One arginine gives this site its character. It stands on a strand of the target, a cupin from Actinomycetes, and the starting binder, a nanobody, surrounds it with three acidic side chains. Both chains are listed here, numbered sequentially from the first residue shown.

Target, cupin: MPIHSKSFEEPDERRSPEKTTVDVVKLPGASVARITFQPGWRWSECIRPVVGGESCQVRHVGTLISGEMEVVHDDGAKAHVTRGIAYVIEPGHDAWVVGDEPVVGLEFESQAAETYAKG
Starting nanobody: DVQLVESGGGLVQAGGSLRVSCAASGRTSSLYAMGWFRQAPGKEREFVAAISLRTGTTYYADSVKGRFTISRDSAKNTVYLQMNSLKPEDTAVYYCAADNFRFFGVSIVESEYDYWGQGTQVTVSS

A model of the two together, with the target as the first chain:
Amino acid sequence: MPIHSKSFEEPDERRSPEKTTVDVVKLPGASVARITFQPGWRWSECIRPVVGGESCQVRHVGTLISGEMEVVHDDGAKAHVTRGIAYVIEPGHDAWVVGDEPVVGLEFESQAAETYAKG
Amino acid sequence: DVQLVESGGGLVQAGGSLRVSCAASGRTSSLYAMGWFRQAPGKEREFVAAISLRTGTTYYADSVKGRFTISRDSAKNTVYLQMNSLKPEDTAVYYCAADNFRFFGVSIVESEYDYWGQGTQVTVSS
Repeated sequence: MPIHSKSFEEPDERRSPEKTTVDVVKLPGASVARITFQPGWRWSECIRPVVGGESCQVRHVGTLISGEMEVVHDDGAKAHVTRGIAYVIEPGHDAWVVGDEPVVGLEFESQAAETYAKG
Repeated sequence: DVQLVESGGGLVQAGGSLRVSCAASGRTSSLYAMGWFRQAPGKEREFVAAISLRTGTTYYADSVKGRFTISRDSAKNTVYLQMNSLKPEDTAVYYCAADNFRFFGVSIVESEYDYWGQGTQVTVSS
């Protein structure tokens, strides 16, 4: 079957730490996550309590549907991400929602990228 | 699915060392992290250590930092916990756990881990 689809309303995985919802749908050779961060969200306050380390060590590839977010890397580099901006955020960062609008975004992972990363 | 089997538990005198192992089998290619939790009699299960299977980055509870070392052998899908300078309060059942949810990174909270072993008893005598 050459076309596969699945609703984020019936996710394969859902996690909801403070001010956060991540819905993951798994497709052949890929996964897509819908992320939702409420106003006041900050990785170091909302996610760090459920993970280890000083900063986020996950590489993110995605885009925002709505809201605004600031990202800061351990080396001081900064970016402001808004609706319609696609991003790659390398490991070693903190991030937070800007303003009163929730951040909603999509993040992507493909089998080909995962295979190459295994080295 | 994924099966986790711990080994290496036993009785050891205070100040001694012990190494516990956890072998993963089944659909292990999807795993993101493996770690150790422990439960002492009458207490809730608590985080001990974890390692990222993608980067090798390690994480430790404050109570074991500097005394315990987590490591992995990717060729054998095995994670080790080297426990040095053991104290009577380290006495517990040690559980291996594994997680395939990458979007937050390596978790230190047990509710985020999907797969669990049966546990291995570690007893530290005074």

The arginine is the target's Arg15. In the starting model it forms salt bridges with the binder's Asp99, Glu112 and Asp114, all in CDR3, the long loop that does most of the binding. Beside it lies a greasy strand surface containing the target's Val22, Val24 and Ala33, covered by the binder's Phe101, Phe103 and Phe104. Further along, the target's loop at Val50, Val51 and Gly52 lines up with the binder's Val106 and Ile108, which hydrogen-bond to it backbone to backbone. Acidic residues, Glu107 and Glu109, lie at another edge.

The structures here, and every verdict of better, worse or unchanged, are calculated estimates, not laboratory measurements.

Each design below alters the running best, which is the starting nanobody until a design is predicted to beat it.

## Design 1: asparagine 100 to glutamine

Asn100 sits in CDR3 at the rim of the interface. In the running best it only grazes the target's Glu13 and Lys26. The swap keeps the same amide group but puts it on a longer side chain.

As a variant of the running best, asparagine 100 to glutamine is predicted to be an equally effective binder of the target. The starting nanobody stays in place.

Gln100 now rests against Glu13 and hydrogen-bonds to it, while Phe103 picks up a contact with the target's Phe37. A polar contact at the rim probably adds little because water can satisfy the same groups.

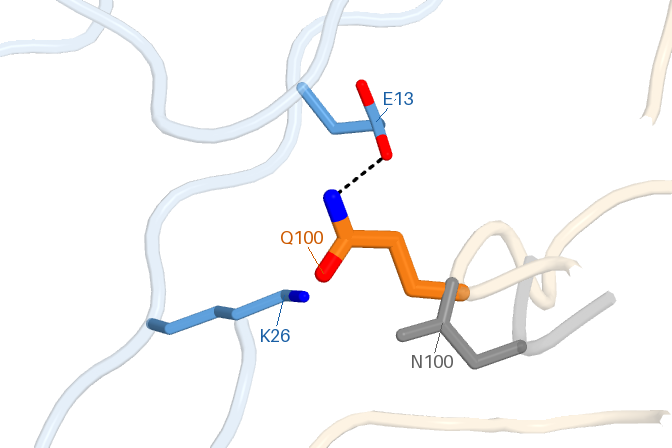
Asparagine 100 to glutamine beside the target's Glu13 and Lys26, with the old side chain in gray, the new one in orange and the target's residues in blue. Only one of the repeated predictions is pictured each time, with dashes for its possible hydrogen bonds; only those that persist from model to model count as bonds in the text.

## Design 2: aspartate 99 to glycine

Asp99 is one of the three acids around the target's Arg15, and forms a salt bridge with it. Glycine has no side chain to offer in its place.

Judged against the running best, aspartate 99 to glycine is predicted to confer diminished binding to the target. The running best is unchanged.

The model finds no reliable placement for Gly99, so there are no new contacts to read. The likely reason is the missing negative charge opposite Arg15, which the two remaining acids do not seem to make good.

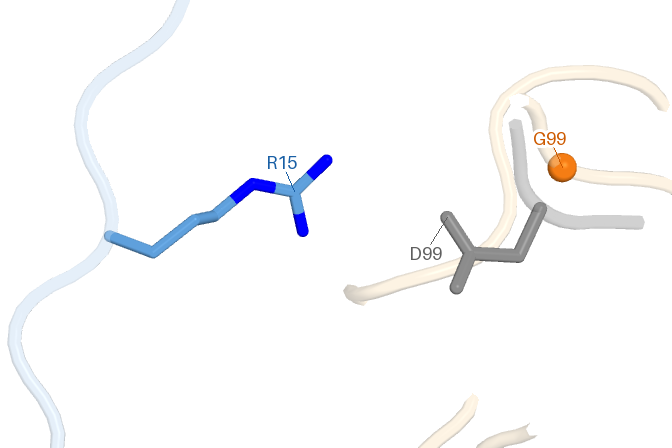
Aspartate 99 to glycine, facing the target's Arg15.

## Design 3: phenylalanine 101 to leucine with valine 106 to alanine

Two CDR3 swaps come together here. Phe101 lies across the target's Glu13, Arg15, Val22 and Val24, a broad contact for one ring. Val106 holds the target's Gly52 through a backbone-to-backbone hydrogen bond. Both replacements are smaller, and both remain nonpolar.

For the variant carrying phenylalanine 101 to leucine and valine 106 to alanine, predicted affinity for the target relative to the running best falls, and by a large margin. Neither swap is kept.

Neither new residue settles into a trustworthy position. Lost greasy surface is a reasonable suspicion, since both side chains shrink, but the pair cannot show which swap does the harm.

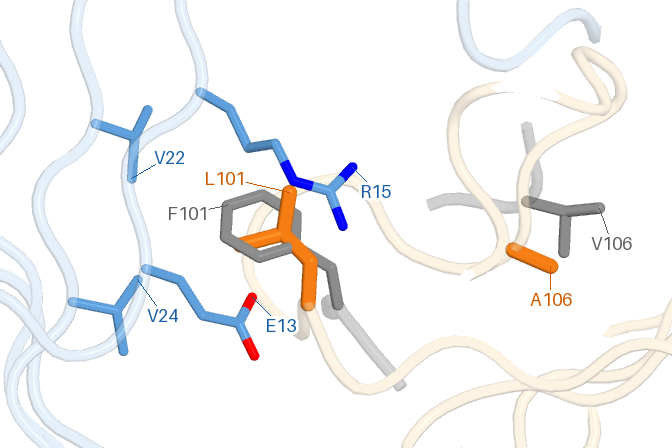
Phenylalanine 101 to leucine and valine 106 to alanine, near the target's Glu13, Arg15, Val22 and Val24.

## Design 4: phenylalanine 103 to tryptophan

Phe103, also in CDR3, leans on the target's Val22, Ala33 and Glu107. Tryptophan keeps the flat aromatic character and adds a second ring.

If this binder is edited by phenylalanine 103 to tryptophan, it is predicted to bind the target more strongly. The swap is carried forward, and this design becomes the running best.

Trp103 still covers Val22 and Ala33, and now reaches Val24 and Ser31 as well. The larger aromatic surface probably buries more of the greasy strand.

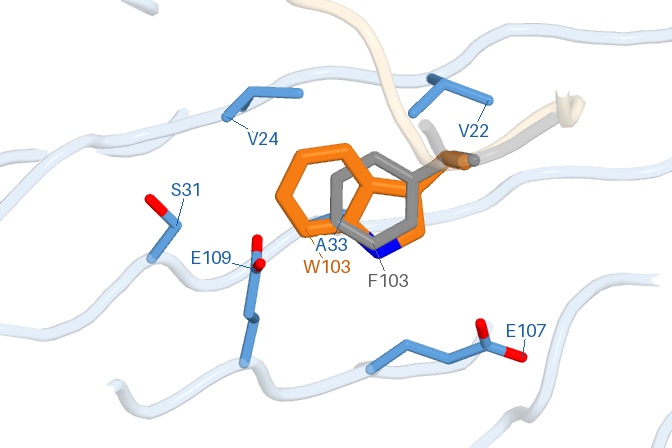
Phenylalanine 103 to tryptophan over the target's Val22, Val24, Ser31, Ala33, Glu107 and Glu109.

## Design 5: tyrosine 59 to phenylalanine with glycine 105 to arginine

Tyr59, in CDR2, lies close to the target's Val51 and Gln57 without much contact. Gly105, in CDR3, is similarly near Val51 and Val58. The first swap removes only a hydroxyl group. The second puts a long, positively charged side chain where there was none.

As a variant of the running best, tyrosine 59 to phenylalanine with glycine 105 to arginine is predicted to be a far weaker binder of the target. The design with Trp103 remains the running best.

The model gives no dependable position for either new residue. Arg105 is the more drastic change, and its bulk and charge may suit the nearby valines poorly, but the two effects are not separated.

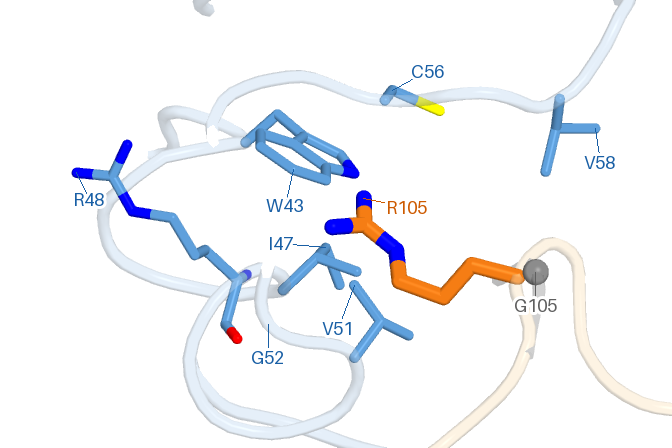
Glycine 105 to arginine, laid onto the earlier design's pose, near the target's Trp43, Ile47, Arg48, Val51, Gly52, Cys56 and Val58.

## Design 6: arginine 54 to aspartate with glutamate 112 to tyrosine

In the running best, Arg54 of CDR2 forms a salt bridge with the target's Glu109. Glu112 of CDR3 forms one with Arg15, and also lies against Arg15 and Val50. One swap reverses a charge, and the other trades an acid for an aromatic ring with a hydroxyl.

Judged against the running best, arginine 54 to aspartate with glutamate 112 to tyrosine is predicted to confer improved binding to the target. Both swaps are carried forward in a new running best.

Asp54 makes no steady contact. Tyr112 still lies against Arg15 and Val50, and its backbone hydrogen-bonds to Arg15. The ring may suit this mixed patch, greasy on one side and charged on the other, but the gain belongs to the pair.

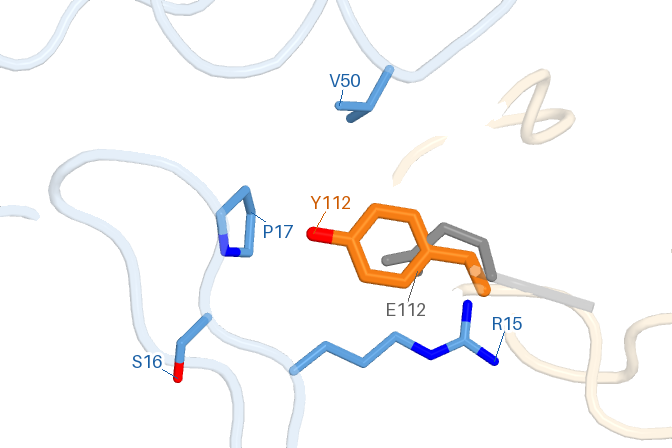
Glutamate 112 to tyrosine beside the target's Arg15, Ser16, Pro17 and Val50.

## Design 7: isoleucine 108 to leucine with aspartate 114 to tyrosine

Ile108 pairs with the target's Val50 through backbone hydrogen bonding, while its side chain covers Val50 and Val51. Asp114 forms a salt bridge with Arg15, though it also sits near the like-charged Glu13. Leucine is the same size as isoleucine but branches differently, and tyrosine removes the acid's charge.

For the variant carrying isoleucine 108 to leucine and aspartate 114 to tyrosine, predicted affinity for the target relative to the running best falls. Both swaps are dropped.

Leu108 keeps the backbone pairing, but its side chain shifts to Val51 and Gly52. Tyr114 rests on Glu13, and the salt bridge to Arg15 is gone. Ser107 gains a hydrogen bond to the backbone of Val50, while Tyr59 loses its contact with Gly53. Losing the charge pair could explain the drop, as could the new shape at 108; this design alone does not say which.

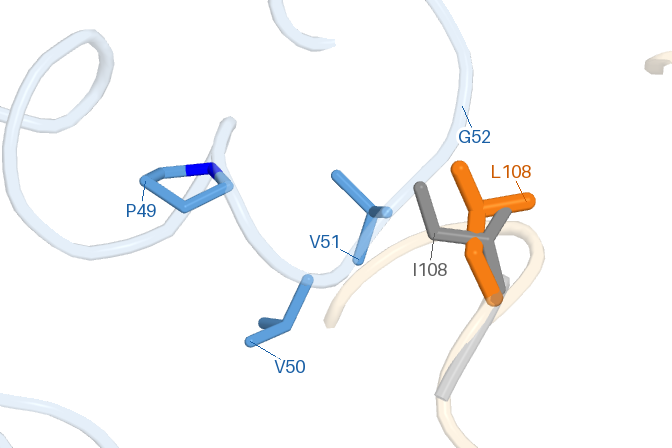
Isoleucine 108 to leucine along the target's Pro49, Val50, Val51 and Gly52.

## Design 8: phenylalanine 104 to tyrosine

Phe104 fills a greasy spot formed by the target's Pro17, Thr20, Val22 and Ile47. Tyrosine is nearly the same shape, with one added hydroxyl.

If this binder is edited by phenylalanine 104 to tyrosine, it is predicted to bind the target just as strongly. Phe104 stays in the running best.

Tyr104 touches Pro17, Val22 and Ile47 as before, adds Arg15 and Val51, and leaves Thr20. The similar ring probably preserves most of the packing.

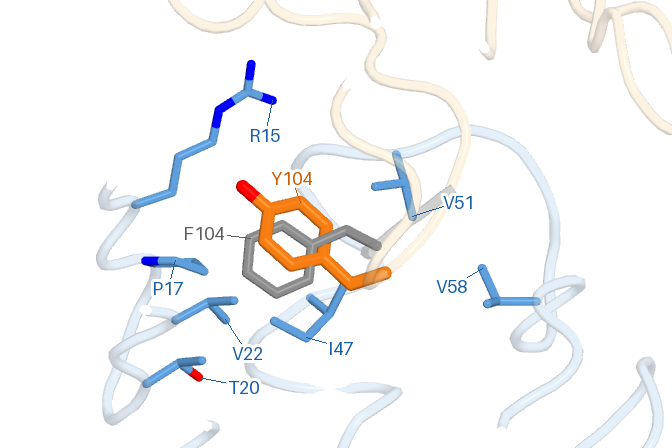
Phenylalanine 104 to tyrosine among the target's Arg15, Pro17, Thr20, Val22, Ile47, Val51 and Val58.

## Design 9: isoleucine 108 to leucine

This swap has already appeared in company, and now it stands alone. Ile108 again starts with its backbone paired to the target's Val50 and its side chain over Val50 and Val51.

As a variant of the running best, isoleucine 108 to leucine is predicted to be a weaker binder of the target. Ile108 is retained.

The backbone pairing survives, but the side chain again moves from Val50 toward Gly52. Tyr59 loses Gly53, and Trp103 loses Glu109. Since size and greasiness barely change, the likely cause is shape: isoleucine's branching seems to fit this loop better.

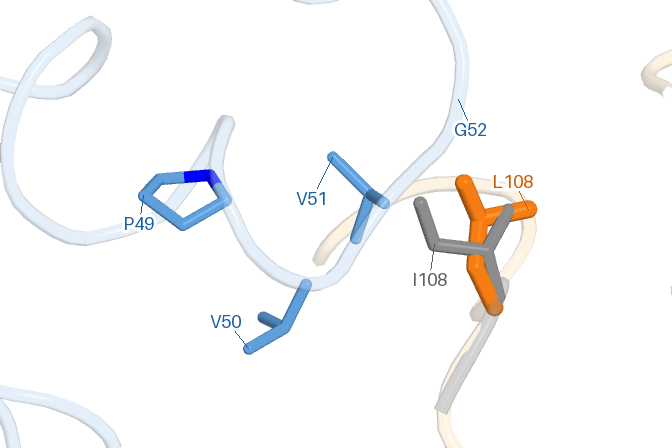
Isoleucine 108 to leucine, alone, beside the target's Pro49, Val50, Val51 and Gly52.

## Design 10: phenylalanine 104 to leucine

Phe104 still packs against the target's Pro17, Thr20, Val22 and Ile47. Leucine keeps the greasy character but gives up the ring and some size.

Judged against the running best, phenylalanine 104 to leucine is predicted to confer improved binding to the target. Leu104 is carried forward, giving a new running best.

Leu104 touches only Pro17 and Val22. Fewer contacts would not normally suggest a gain, so the contacts leave this result unexplained.

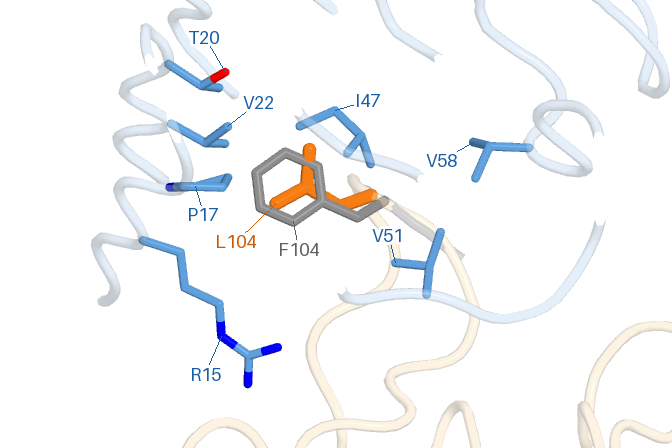
Phenylalanine 104 to leucine near the target's Arg15, Pro17, Thr20, Val22, Ile47, Val51 and Val58.

## Design 11: serine 52 to asparagine

Ser52 belongs to CDR2 but makes no steady contact with the target. Asparagine is a larger polar residue.

For the serine 52 to asparagine variant, predicted affinity for the target relative to the running best stays level. Ser52 remains.

Asn52 makes no steady contact either, which probably explains the lack of effect.

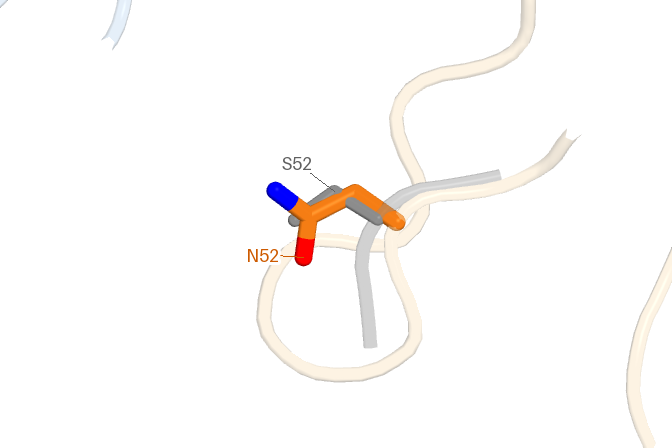
Serine 52 to asparagine, with no target residue close enough to be drawn.

## Design 12: asparagine 100 to aspartate

Asn100 still only grazes the target's Glu13 and Lys26. This swap keeps the size and adds a negative charge.

If this binder is edited by asparagine 100 to aspartate, it is predicted to bind the target just as strongly. The running best does not change.

Asp100 forms a salt bridge with Lys26 but sits close to Glu13, which carries the same charge. Attraction and repulsion may roughly cancel.

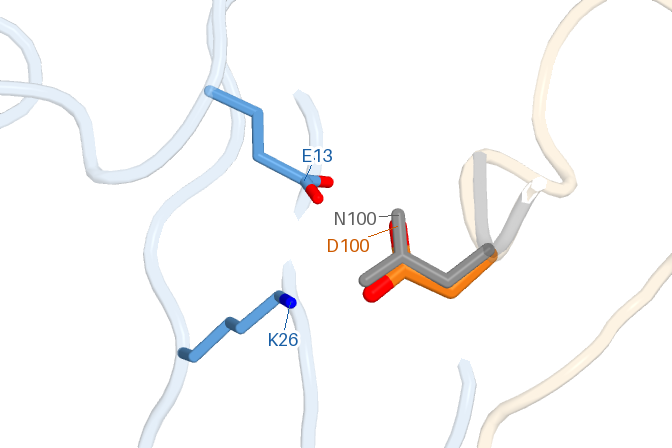
Asparagine 100 to aspartate between the target's Glu13 and Lys26.

## Design 13: arginine 102 to isoleucine

Arg102, in CDR3, lies against the target's Glu109. The starting model also showed a salt bridge there, but the running best does not. Isoleucine is shorter, greasy and uncharged.

As a variant of the running best, arginine 102 to isoleucine is predicted to be an equally effective binder of the target. Arg102 is kept.

Ile102 also lies against Glu109, and Trp103 gains a contact with Val32. With no salt bridge in the running best, there was probably little charge pairing to lose.

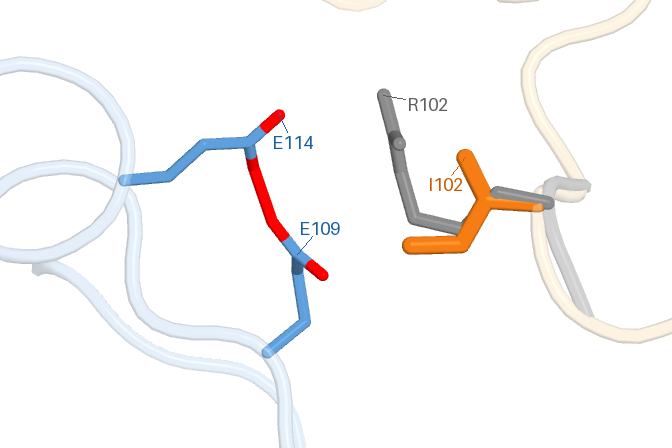
Arginine 102 to isoleucine near the target's Glu109 and Glu114.

## Design 14: aspartate 54 to serine

Asp54, carried forward earlier in CDR2, has no steady contact with the target. Serine is smaller and uncharged.

Judged against the running best, aspartate 54 to serine is predicted to confer no change in binding to the target. Asp54 stays.

Ser54 makes no steady contact either, so a neutral result is unsurprising.

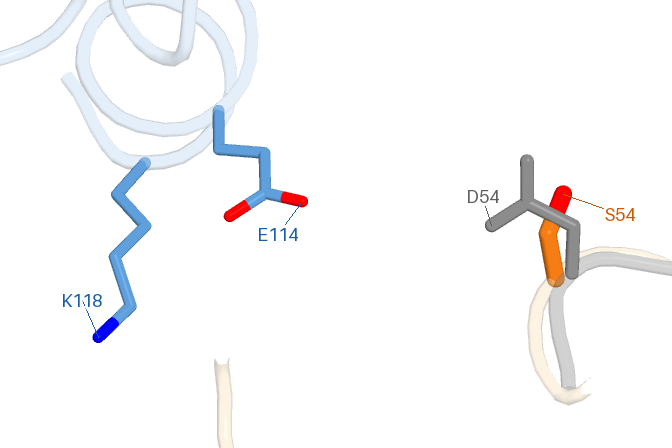
Aspartate 54 to serine, with the target's Glu114 and Lys118 drawn.

## Design 15: tyrosine 32 to glycine with aspartate 99 to lysine

Tyr32, in CDR1, comes near the target's Val58 but hardly contacts it. Asp99 holds its salt bridge with Arg15. One swap removes a whole side chain, and the other reverses a charge.

For the variant carrying tyrosine 32 to glycine and aspartate 99 to lysine, predicted affinity for the target relative to the running best falls steeply. Both swaps are rejected.

Neither new residue makes a steady contact. Trp103 also moves, leaving Val24, Ser31 and Ala33 for Ile35, Phe37 and His60. Lysine and Arg15 are both positive, so repulsion is a likely contributor, though the share due to Gly32 is unknown.

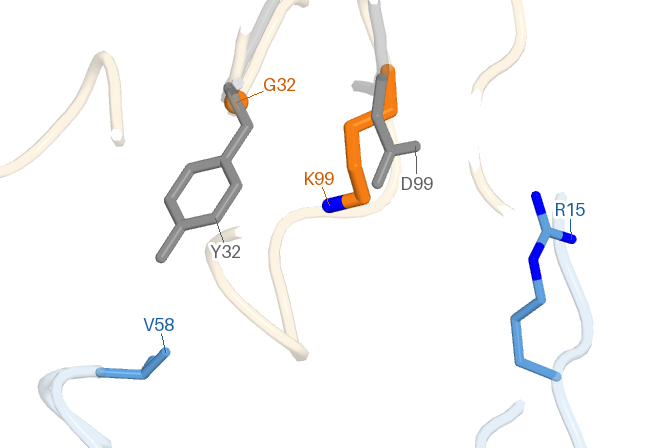
Tyrosine 32 to glycine and aspartate 99 to lysine, near the target's Arg15 and Val58.

## Design 16: arginine 102 to isoleucine with serine 107 to valine

Arg102 lies against the target's Glu109. Ser107, in CDR3, comes close to Arg15, Val50 and Val51 with little real contact. Both swaps replace a polar side chain with a greasy one.

If this binder is edited by arginine 102 to isoleucine with serine 107 to valine, it is predicted to bind the target just as strongly. Neither swap is adopted.

Ile102 keeps to Glu109, and Val107 stays as loosely placed as the serine was. Leu104 trades Val22 for Arg15. The edited positions keep much the same surroundings, which fits a level result.

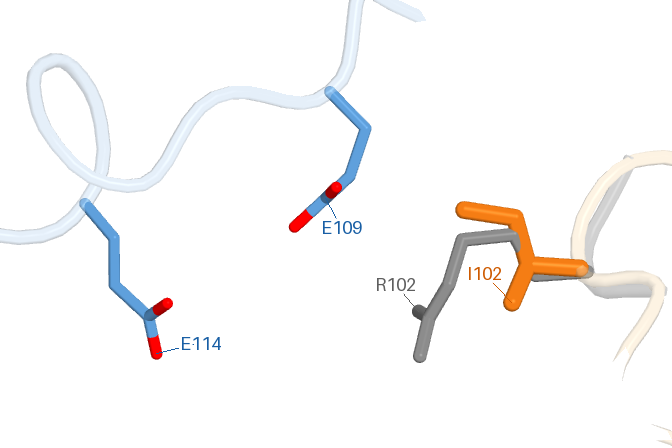
Arginine 102 to isoleucine near the target's Glu109 and Glu114.

## The overall best

The best design overall is the running best set by phenylalanine 104 to leucine. It also carries Trp103, Asp54 and Tyr112, and is predicted to bind far better than the starting nanobody.

Final nanobody: DVQLVESGGGLVQAGGSLRVSCAASGRTSSLYAMGWFRQAPGKEREFVAAISLDTGTTYYADSVKGRFTISRDSAKNTVYLQMNSLKPEDTAVYYCAADNFRWLGVSIVESYYDYWGQGTQVTVSS

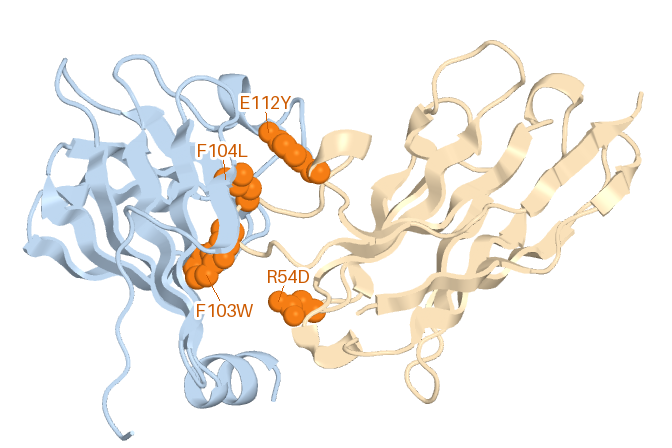
The whole final complex, with the target in pale blue, the binder in pale orange and the side chains that differ from the start as orange spheres.

## What this target wants from a binder

The predictions favor a negative charge facing the target's Arg15. Aspartate at 99 is the clearest case: glycine there is predicted to weaken binding, and lysine appears in a much weaker pair. Asp114 makes the same kind of salt bridge, but its swap was never seen alone. Not every acid around Arg15 is needed, since Tyr112 replaces one within a favorable pair.

Over the strand with Val22, Val24 and Ala33, they favor a broad aromatic at 103, with tryptophan ahead of phenylalanine. Position 104 wants a greasy side chain near Pro17 and Val22: leucine is preferred, while phenylalanine and tyrosine rank level. Phe101 and Val106 are best left alone, because shrinking both together is costly.

Along Val50 and Val51, isoleucine at 108 is favored over leucine. Gly105 is a risky place for a large charged side chain, though that warning comes from a pair.

Positions 52, 100 and 102 tolerate the changes seen here, as does 54 between aspartate and serine, so they offer little predicted gain. Above all, avoid removing or reversing the charge at 99.